Reading a nanobody interface on a cupin protein

The starting design is a nanobody modelled against a cupin type-2 domain-containing protein from a Clostridiales bacterium. Every structure and effect here is computed, with no experiment to confirm it. Residues are numbered sequentially along each chain, not by an antibody scheme.

Target sequence: MTEKTYQMKPAPEALQGHWADTILYRDDAAILHEFLPKGGEVPPHSVPHAVFIVILKGAVHVASGSLTYTRYPAGTVVEIPPGDIAGVRNEEDEIAEFFVFKAGA

Starting nanobody: QVQLQESGGGLVQAGGSLRLSCAASGNIDALFDMGWYRQAPGKEREFVAAITYTGYTSYADSVKGRFTISRDNAKNTVYLQMNSLKPEDTAVYYCASFPQYYWGQGTQVTVSS

The binder's framework residues Tyr37, Phe47 and Trp103 join Phe98 and Tyr101 of CDR3 around the target's Pro43–Pro44–His45 loop. In CDR2, binder Tyr53 rests on target Tyr25, and binder Tyr56 lies along target Ser46 to Pro48. Each trial makes replacements in the running best binder and is compared with it.

Trial 1. What do Tyr56 to Arg and Gln100 to Ser do?

Prediction: The pair is neutral, so the starting design stays. Arg56 hydrogen-bonds to the backbone of target Pro48 but covers less of that loop than tyrosine. Ser100 loses glutamine's bond to the backbone of target Ala20. Gains and losses may cancel.

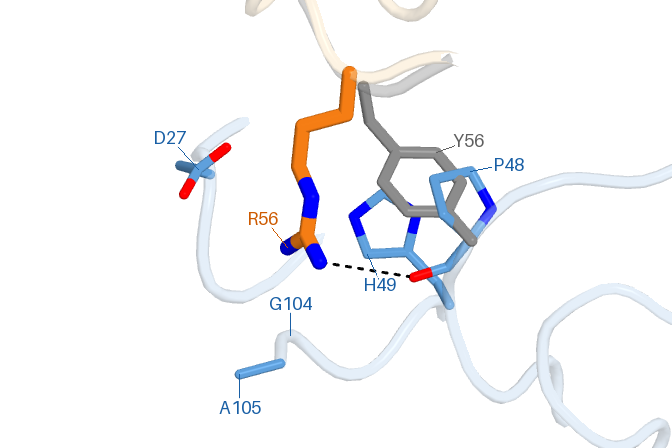
Tyr56 to Arg near target Pro48 and His49, the old binder laid onto the new pose, with old side chain gray, new orange and target blue. Dashes in these pictures mark polar contacts in a single prediction; only those that persist from model to model count as bonds in the text.

Trial 2. What follows from Ser58 to Asp, Phe98 to Arg and Tyr101 to Arg?

Prediction: The modelled interface deteriorates sharply, and the set is dropped. No reliable pose emerges. Both aromatic rings had rested on target Pro43, where charged side chains are plausibly poor substitutes.

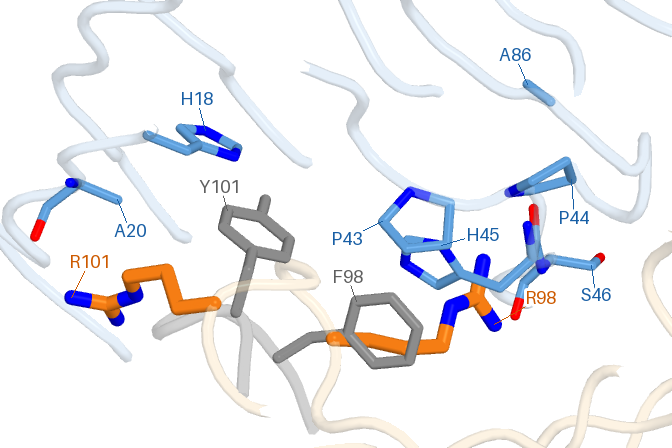
Tyr101 to Arg and Phe98 to Arg, laid onto the earlier pose, near target Pro43 and His45.

Trial 3. How does Tyr56 to Phe fare with Tyr101 to Arg?

Prediction: This is strongly deleterious and is discarded. Again the binder's placement is uncertain. Suspicion falls on the shared Arg101, which removes a ring from target His18, Val42 and Pro43, though it is never tested alone.

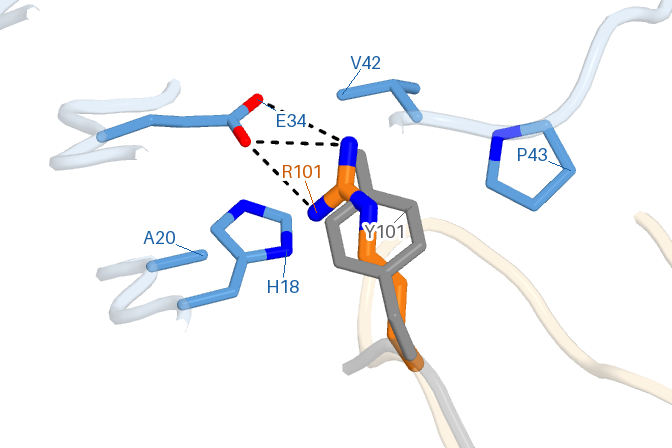
Tyr101 to Arg beside target His18, Val42 and Pro43.

Trial 4. What about Tyr53 to Ser, Gln100 to Gly and Tyr101 to Gln?

Prediction: The set is deleterious and is not kept. Ser53 hardly reaches target Tyr25, and Gly100 loses the bond to target Ala20. Gln101 bonds to the backbone of target His18 and Glu41 but leaves Val42 and Pro43. The new polar contacts apparently cannot repay the lost packing.

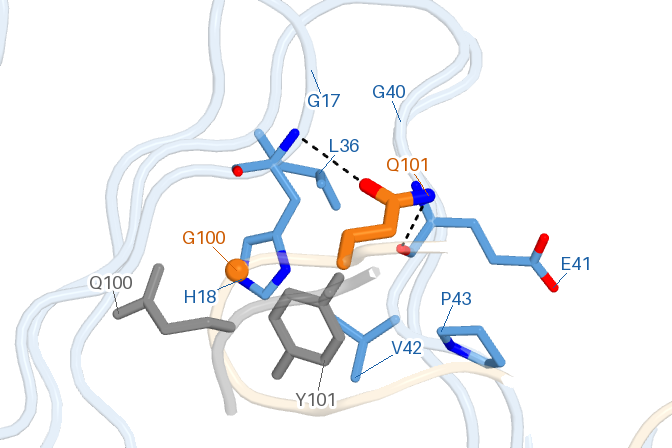
Tyr101 to Gln and Gln100 to Gly near target His18, Glu41 and Pro43.

Trial 5. What is the effect of Ala50 to Pro, Tyr59 to Arg and Phe98 to Tyr?

Prediction: The modelled interface deteriorates, leaving the starting design in place. Tyr98 keeps phenylalanine's packing and adds a bond to the backbone of target Pro44, while the other positions are marginal. Contacts do not explain the decline, though proline might strain the binder's strand.

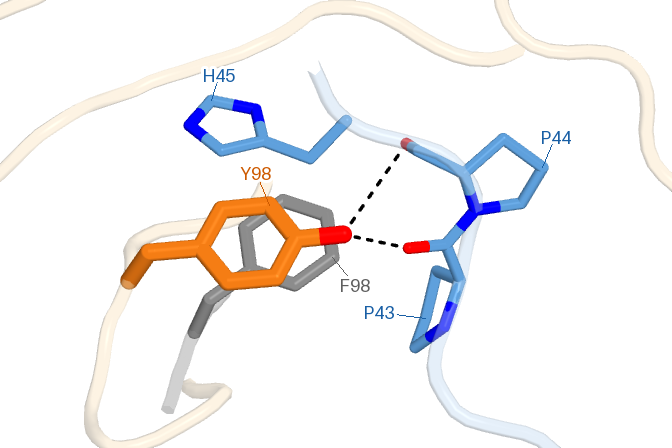
Phe98 to Tyr beside target Pro43, Pro44 and His45.

Trial 6. What happens with Tyr53 to Arg and Tyr101 to Phe?

Prediction: The pair is beneficial and becomes the running best. Arg53 still lies on target Tyr25 and now bonds to it through the binder backbone. Phe101 gives up the hydroxyl bond to target Glu34 and settles on Pro43 and His45. Binder Phe32 and Asp33 also gain packing. Either replacement could be responsible.

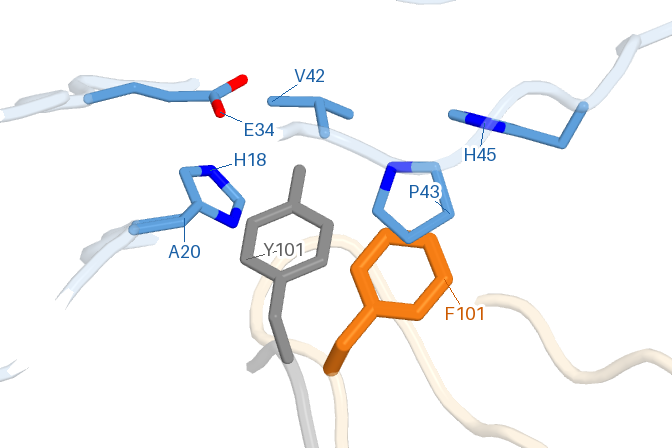
Tyr101 to Phe among target Glu34, Pro43 and His45.

Trial 7. What do Thr57 to Ile and Ser58 to Asn bring?

Prediction: The effect is strongly deleterious, and the pair is set aside. Ser58 had bonded to both backbone and side chain of target Ser46 and touched Val47. Asn58 keeps the backbone bond but loses the side-chain bond and Val47, while Ile57 makes no lasting contact. Serine's small hydroxyl may fit this loop better.

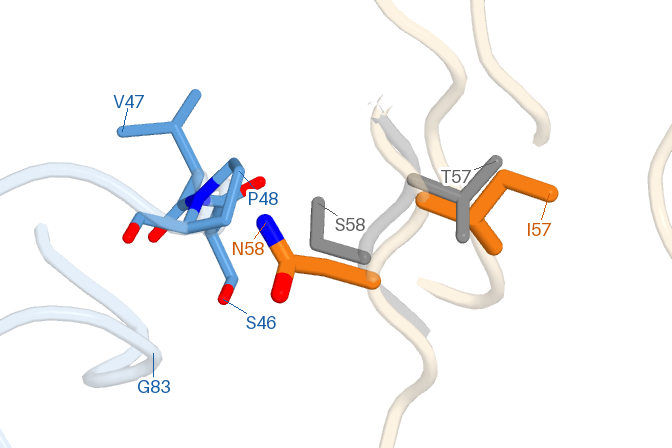
Ser58 to Asn and Thr57 to Ile near target Ser46, Val47 and Pro48.

Trial 8. How do Tyr56 to Phe, Ser58 to Thr and Gln100 to Glu compare?

Prediction: The modelled interface deteriorates, so none is retained. Phe56 loses target His49, and Thr58 loses the side-chain bond to target Ser46. Glu100 trades bonds to the target backbone for one to Thr22. Binder Arg53 also leaves target Tyr25, so the cost may be widely spread.

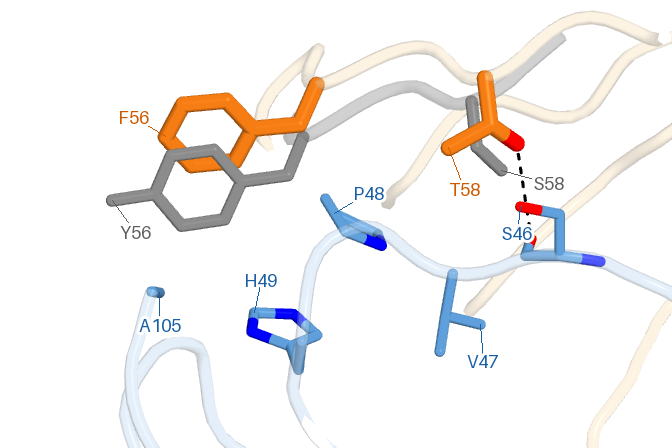
Ser58 to Thr and Tyr56 to Phe along target Ser46 to His49.

Trial 9. What comes of Tyr56 to Gly, Thr57 to Ile and Gln100 to Asn?

Prediction: The modelled interface improves, and all three carry forward. The shorter amide of Asn100 keeps the bond to target Ala20 and now packs there too, a possible source of the gain. Gly56 and Ile57 only graze target Pro48, so a ring at binder position 56 appears dispensable.

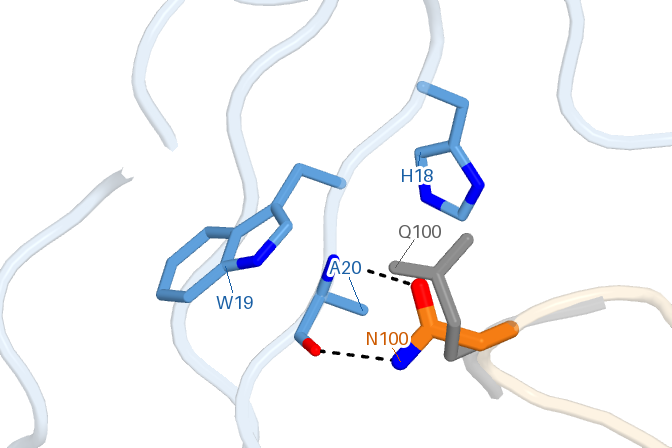
Gln100 to Asn beside target His18, Trp19 and Ala20.

Trial 10. What results from Asp29 to Ser, Thr52 to Asp and Gly56 to Tyr?

Prediction: The combination is strongly deleterious and is abandoned. Asp52 trades packing on target Ala105 for a bond to Tyr25, and Tyr56 covers target Pro48 and His49. However, binder Asp33 and Arg53 lose contacts with that same tyrosine, which may outweigh the gains. Binder position 29 stays off the interface.

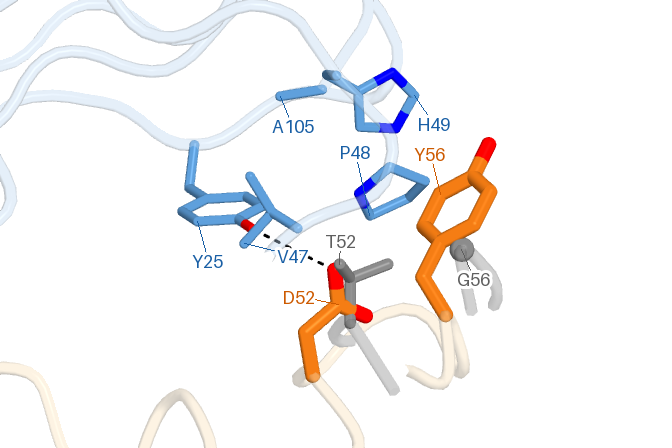
Thr52 to Asp and Gly56 to Tyr near target Tyr25, Pro48 and His49.

Trial 11. What do Arg53 to Phe and Pro99 to Ser change?

Prediction: The pair is deleterious, and the running best stands. Phe53 still packs on target Tyr25 but loses arginine's bond to its backbone. Ser99 only brushes target Ala20 and Leu32, a nonpolar patch that proline's ring probably fills better.

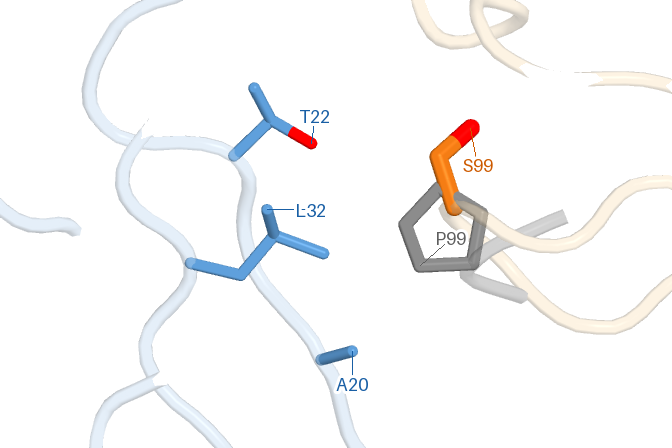
Pro99 to Ser facing target Ala20, Thr22 and Leu32.

Trial 12. How about Asp33 to Glu with Phe98 to Leu?

Prediction: The modelled interface deteriorates markedly, and both are dropped. Glu33 preserves the contacts with target Tyr25 and the salt bridge to Lys102, and Leu98 still meets target His45. Yet binder Arg53 comes away from target Tyr25, suggesting that similar chemistry in a different shape can disturb the fit.

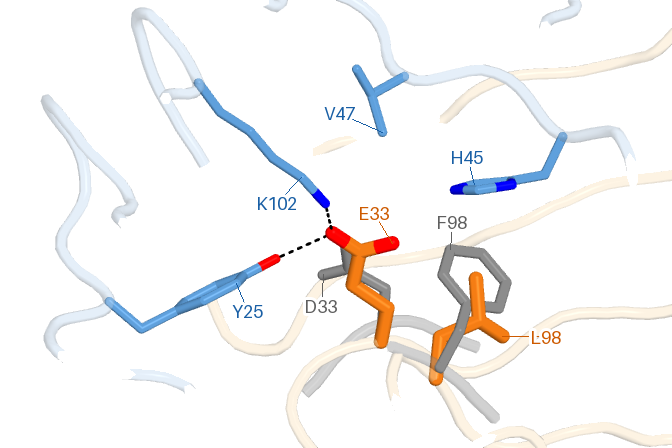
Asp33 to Glu and Phe98 to Leu near target Tyr25, His45 and Lys102.

Trial 13. What happens with Phe32 to Asn, Thr52 to Asp and Gly56 to Tyr?

Prediction: This set is beneficial and becomes the running best. Asn32 turns packing on target Thr22 into a hydrogen bond. Asp52 bonds to and packs on target Tyr25, and Tyr56 reaches target Asp27, although binder Asp33 loses its contacts. Trial 10 differs only in having Ser29 and Phe32, so Asn32, retaining Asp29, or both account for the reversal.

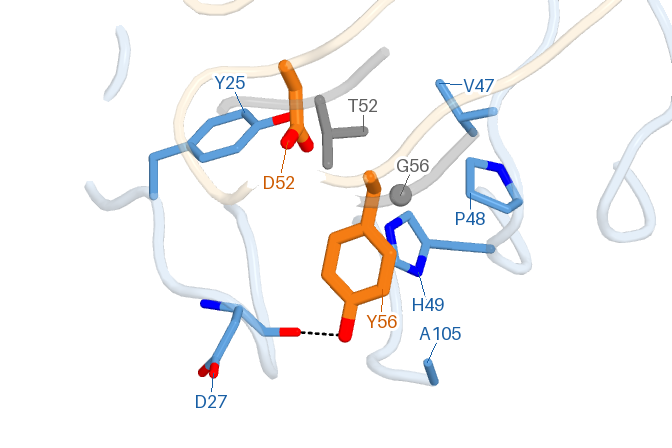
Gly56 to Tyr and Thr52 to Asp near target Tyr25, Asp27 and His49.

Trial 14. What follows from Ile28 to Thr, Leu31 to Ile and Tyr56 to Ser?

Prediction: The modelled interface improves, and the set carries forward. Ser56 gives up target Asp27 and Ala105 but stays on Pro48 and hydrogen-bonds to His49. A well-placed hydroxyl may be worth more than broad coverage. The two CDR1 positions have no steady contact before or after, but could act indirectly.

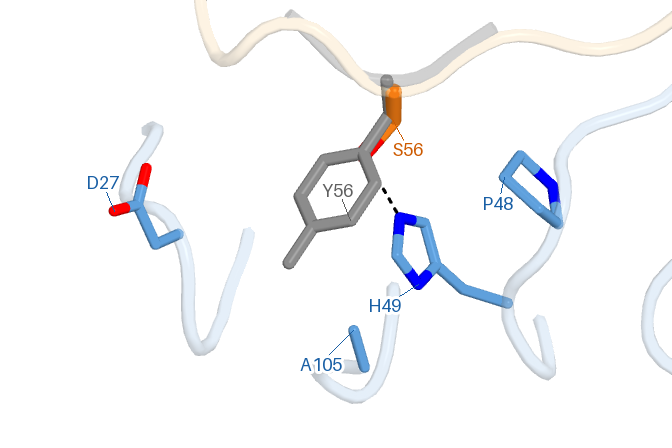
Tyr56 to Ser beside target Asp27, Pro48 and His49.

Trial 15. What is the effect of Thr54 to Lys, Ser56 to Leu and Ser58 to His?

Prediction: Together they are deleterious and are not adopted. Lys54 adds a salt bridge to target Asp27. But Leu56 cannot bond to target His49, and His58 bonds to the side chain of target Ser46 instead of its backbone. The serines' bonds may matter more than the added bulk and charge.

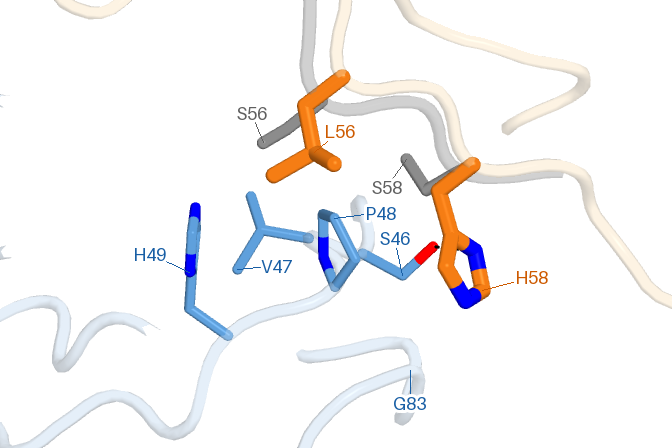
Ser58 to His and Ser56 to Leu along target Ser46 to His49.

Trial 16. How do Asp52 to Ser, Ser56 to Asp and Phe101 to Leu fare?

Prediction: The modelled interface deteriorates, and the running best is unchanged. Asp56 keeps the bond to target His49 and gains a salt bridge to Lys102. Ser52 loses the bond to target Tyr25, while Leu101 meets target Pro43 without a flat ring. Either could offset the new charge pair.

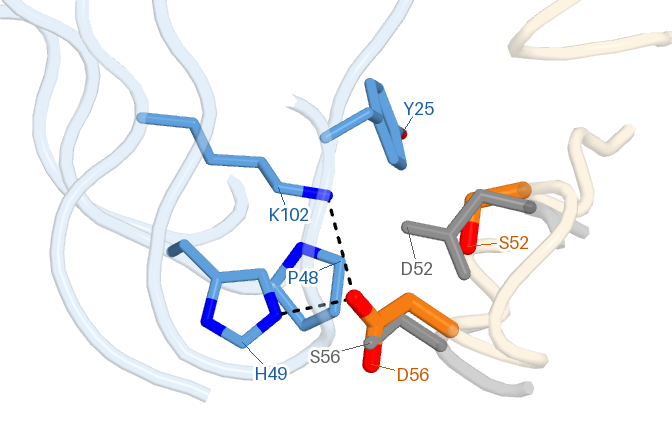
Ser56 to Asp and Asp52 to Ser near target Tyr25, His49 and Lys102.

Trial 17. What do Asn32 to Ser, Arg53 to Phe and Thr54 to Arg do?

Prediction: The set is deleterious and is left out. Arg54 gains bonds to the backbone of target Arg26 and Asp27, and Phe53 stays on target Tyr25. Ser32 loses the bond to target Thr22, perhaps because it is too short.

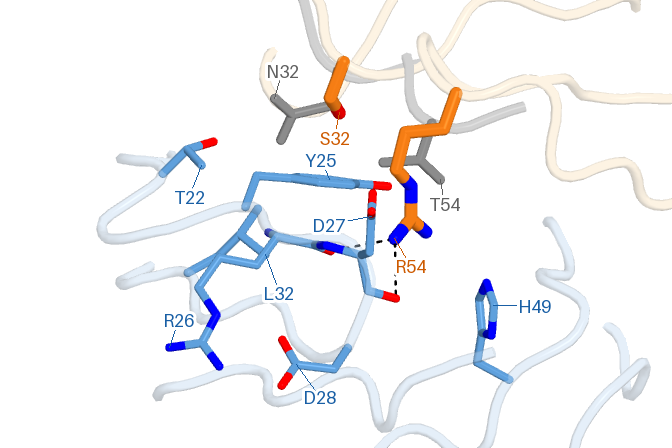
Thr54 to Arg and Asn32 to Ser near target Thr22, Tyr25, Arg26 and Asp27.

The overall best is the design from trial 14, predicted to be far better than the start, with a confidently modelled interface. It carries Thr28, Ile31, Asn32, Asp52, Arg53, Ser56, Ile57, Asn100 and Phe101.

Final nanobody: QVQLQESGGGLVQAGGSLRLSCAASGNTDAINDMGWYRQAPGKEREFVAAIDRTGSISYADSVKGRFTISRDNAKNTVYLQMNSLKPEDTAVYYCASFPNFYWGQGTQVTVSS

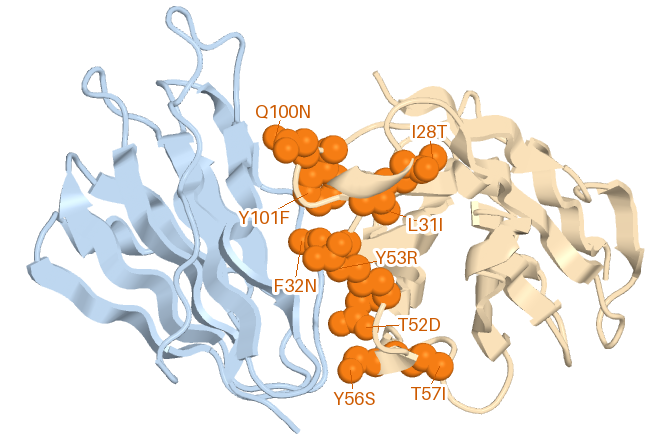
The final complex, target pale blue and binder pale orange, with side chains that differ from the start as orange spheres.

The predictions favor an aromatic cradle for target Pro43 to His45, built from binder Tyr37, Phe47, Phe98, Phe101 and Trp103. Beside it, binder Pro99 covers target Ala20 and Leu32, while Asn100 bonds to the Ala20 backbone. Around target Tyr25 they favor polar side chains that also pack: binder Asn32, which bonds to target Thr22, together with Asp52, Arg53 and Thr54. Binder Asp33 pairs with target Lys102 in the final model. Along target Ser46 to His49, small hydroxyls at binder positions 56 and 58 fare best.

The predictions argue against arginine or leucine at binder positions 98 and 101, anything larger than serine at 58, phenylalanine at 53 and long basic side chains at 54. An extra salt bridge or hydrogen bond is no guarantee of improvement. Because replacements always came in groups, each of these preferences remains an inference.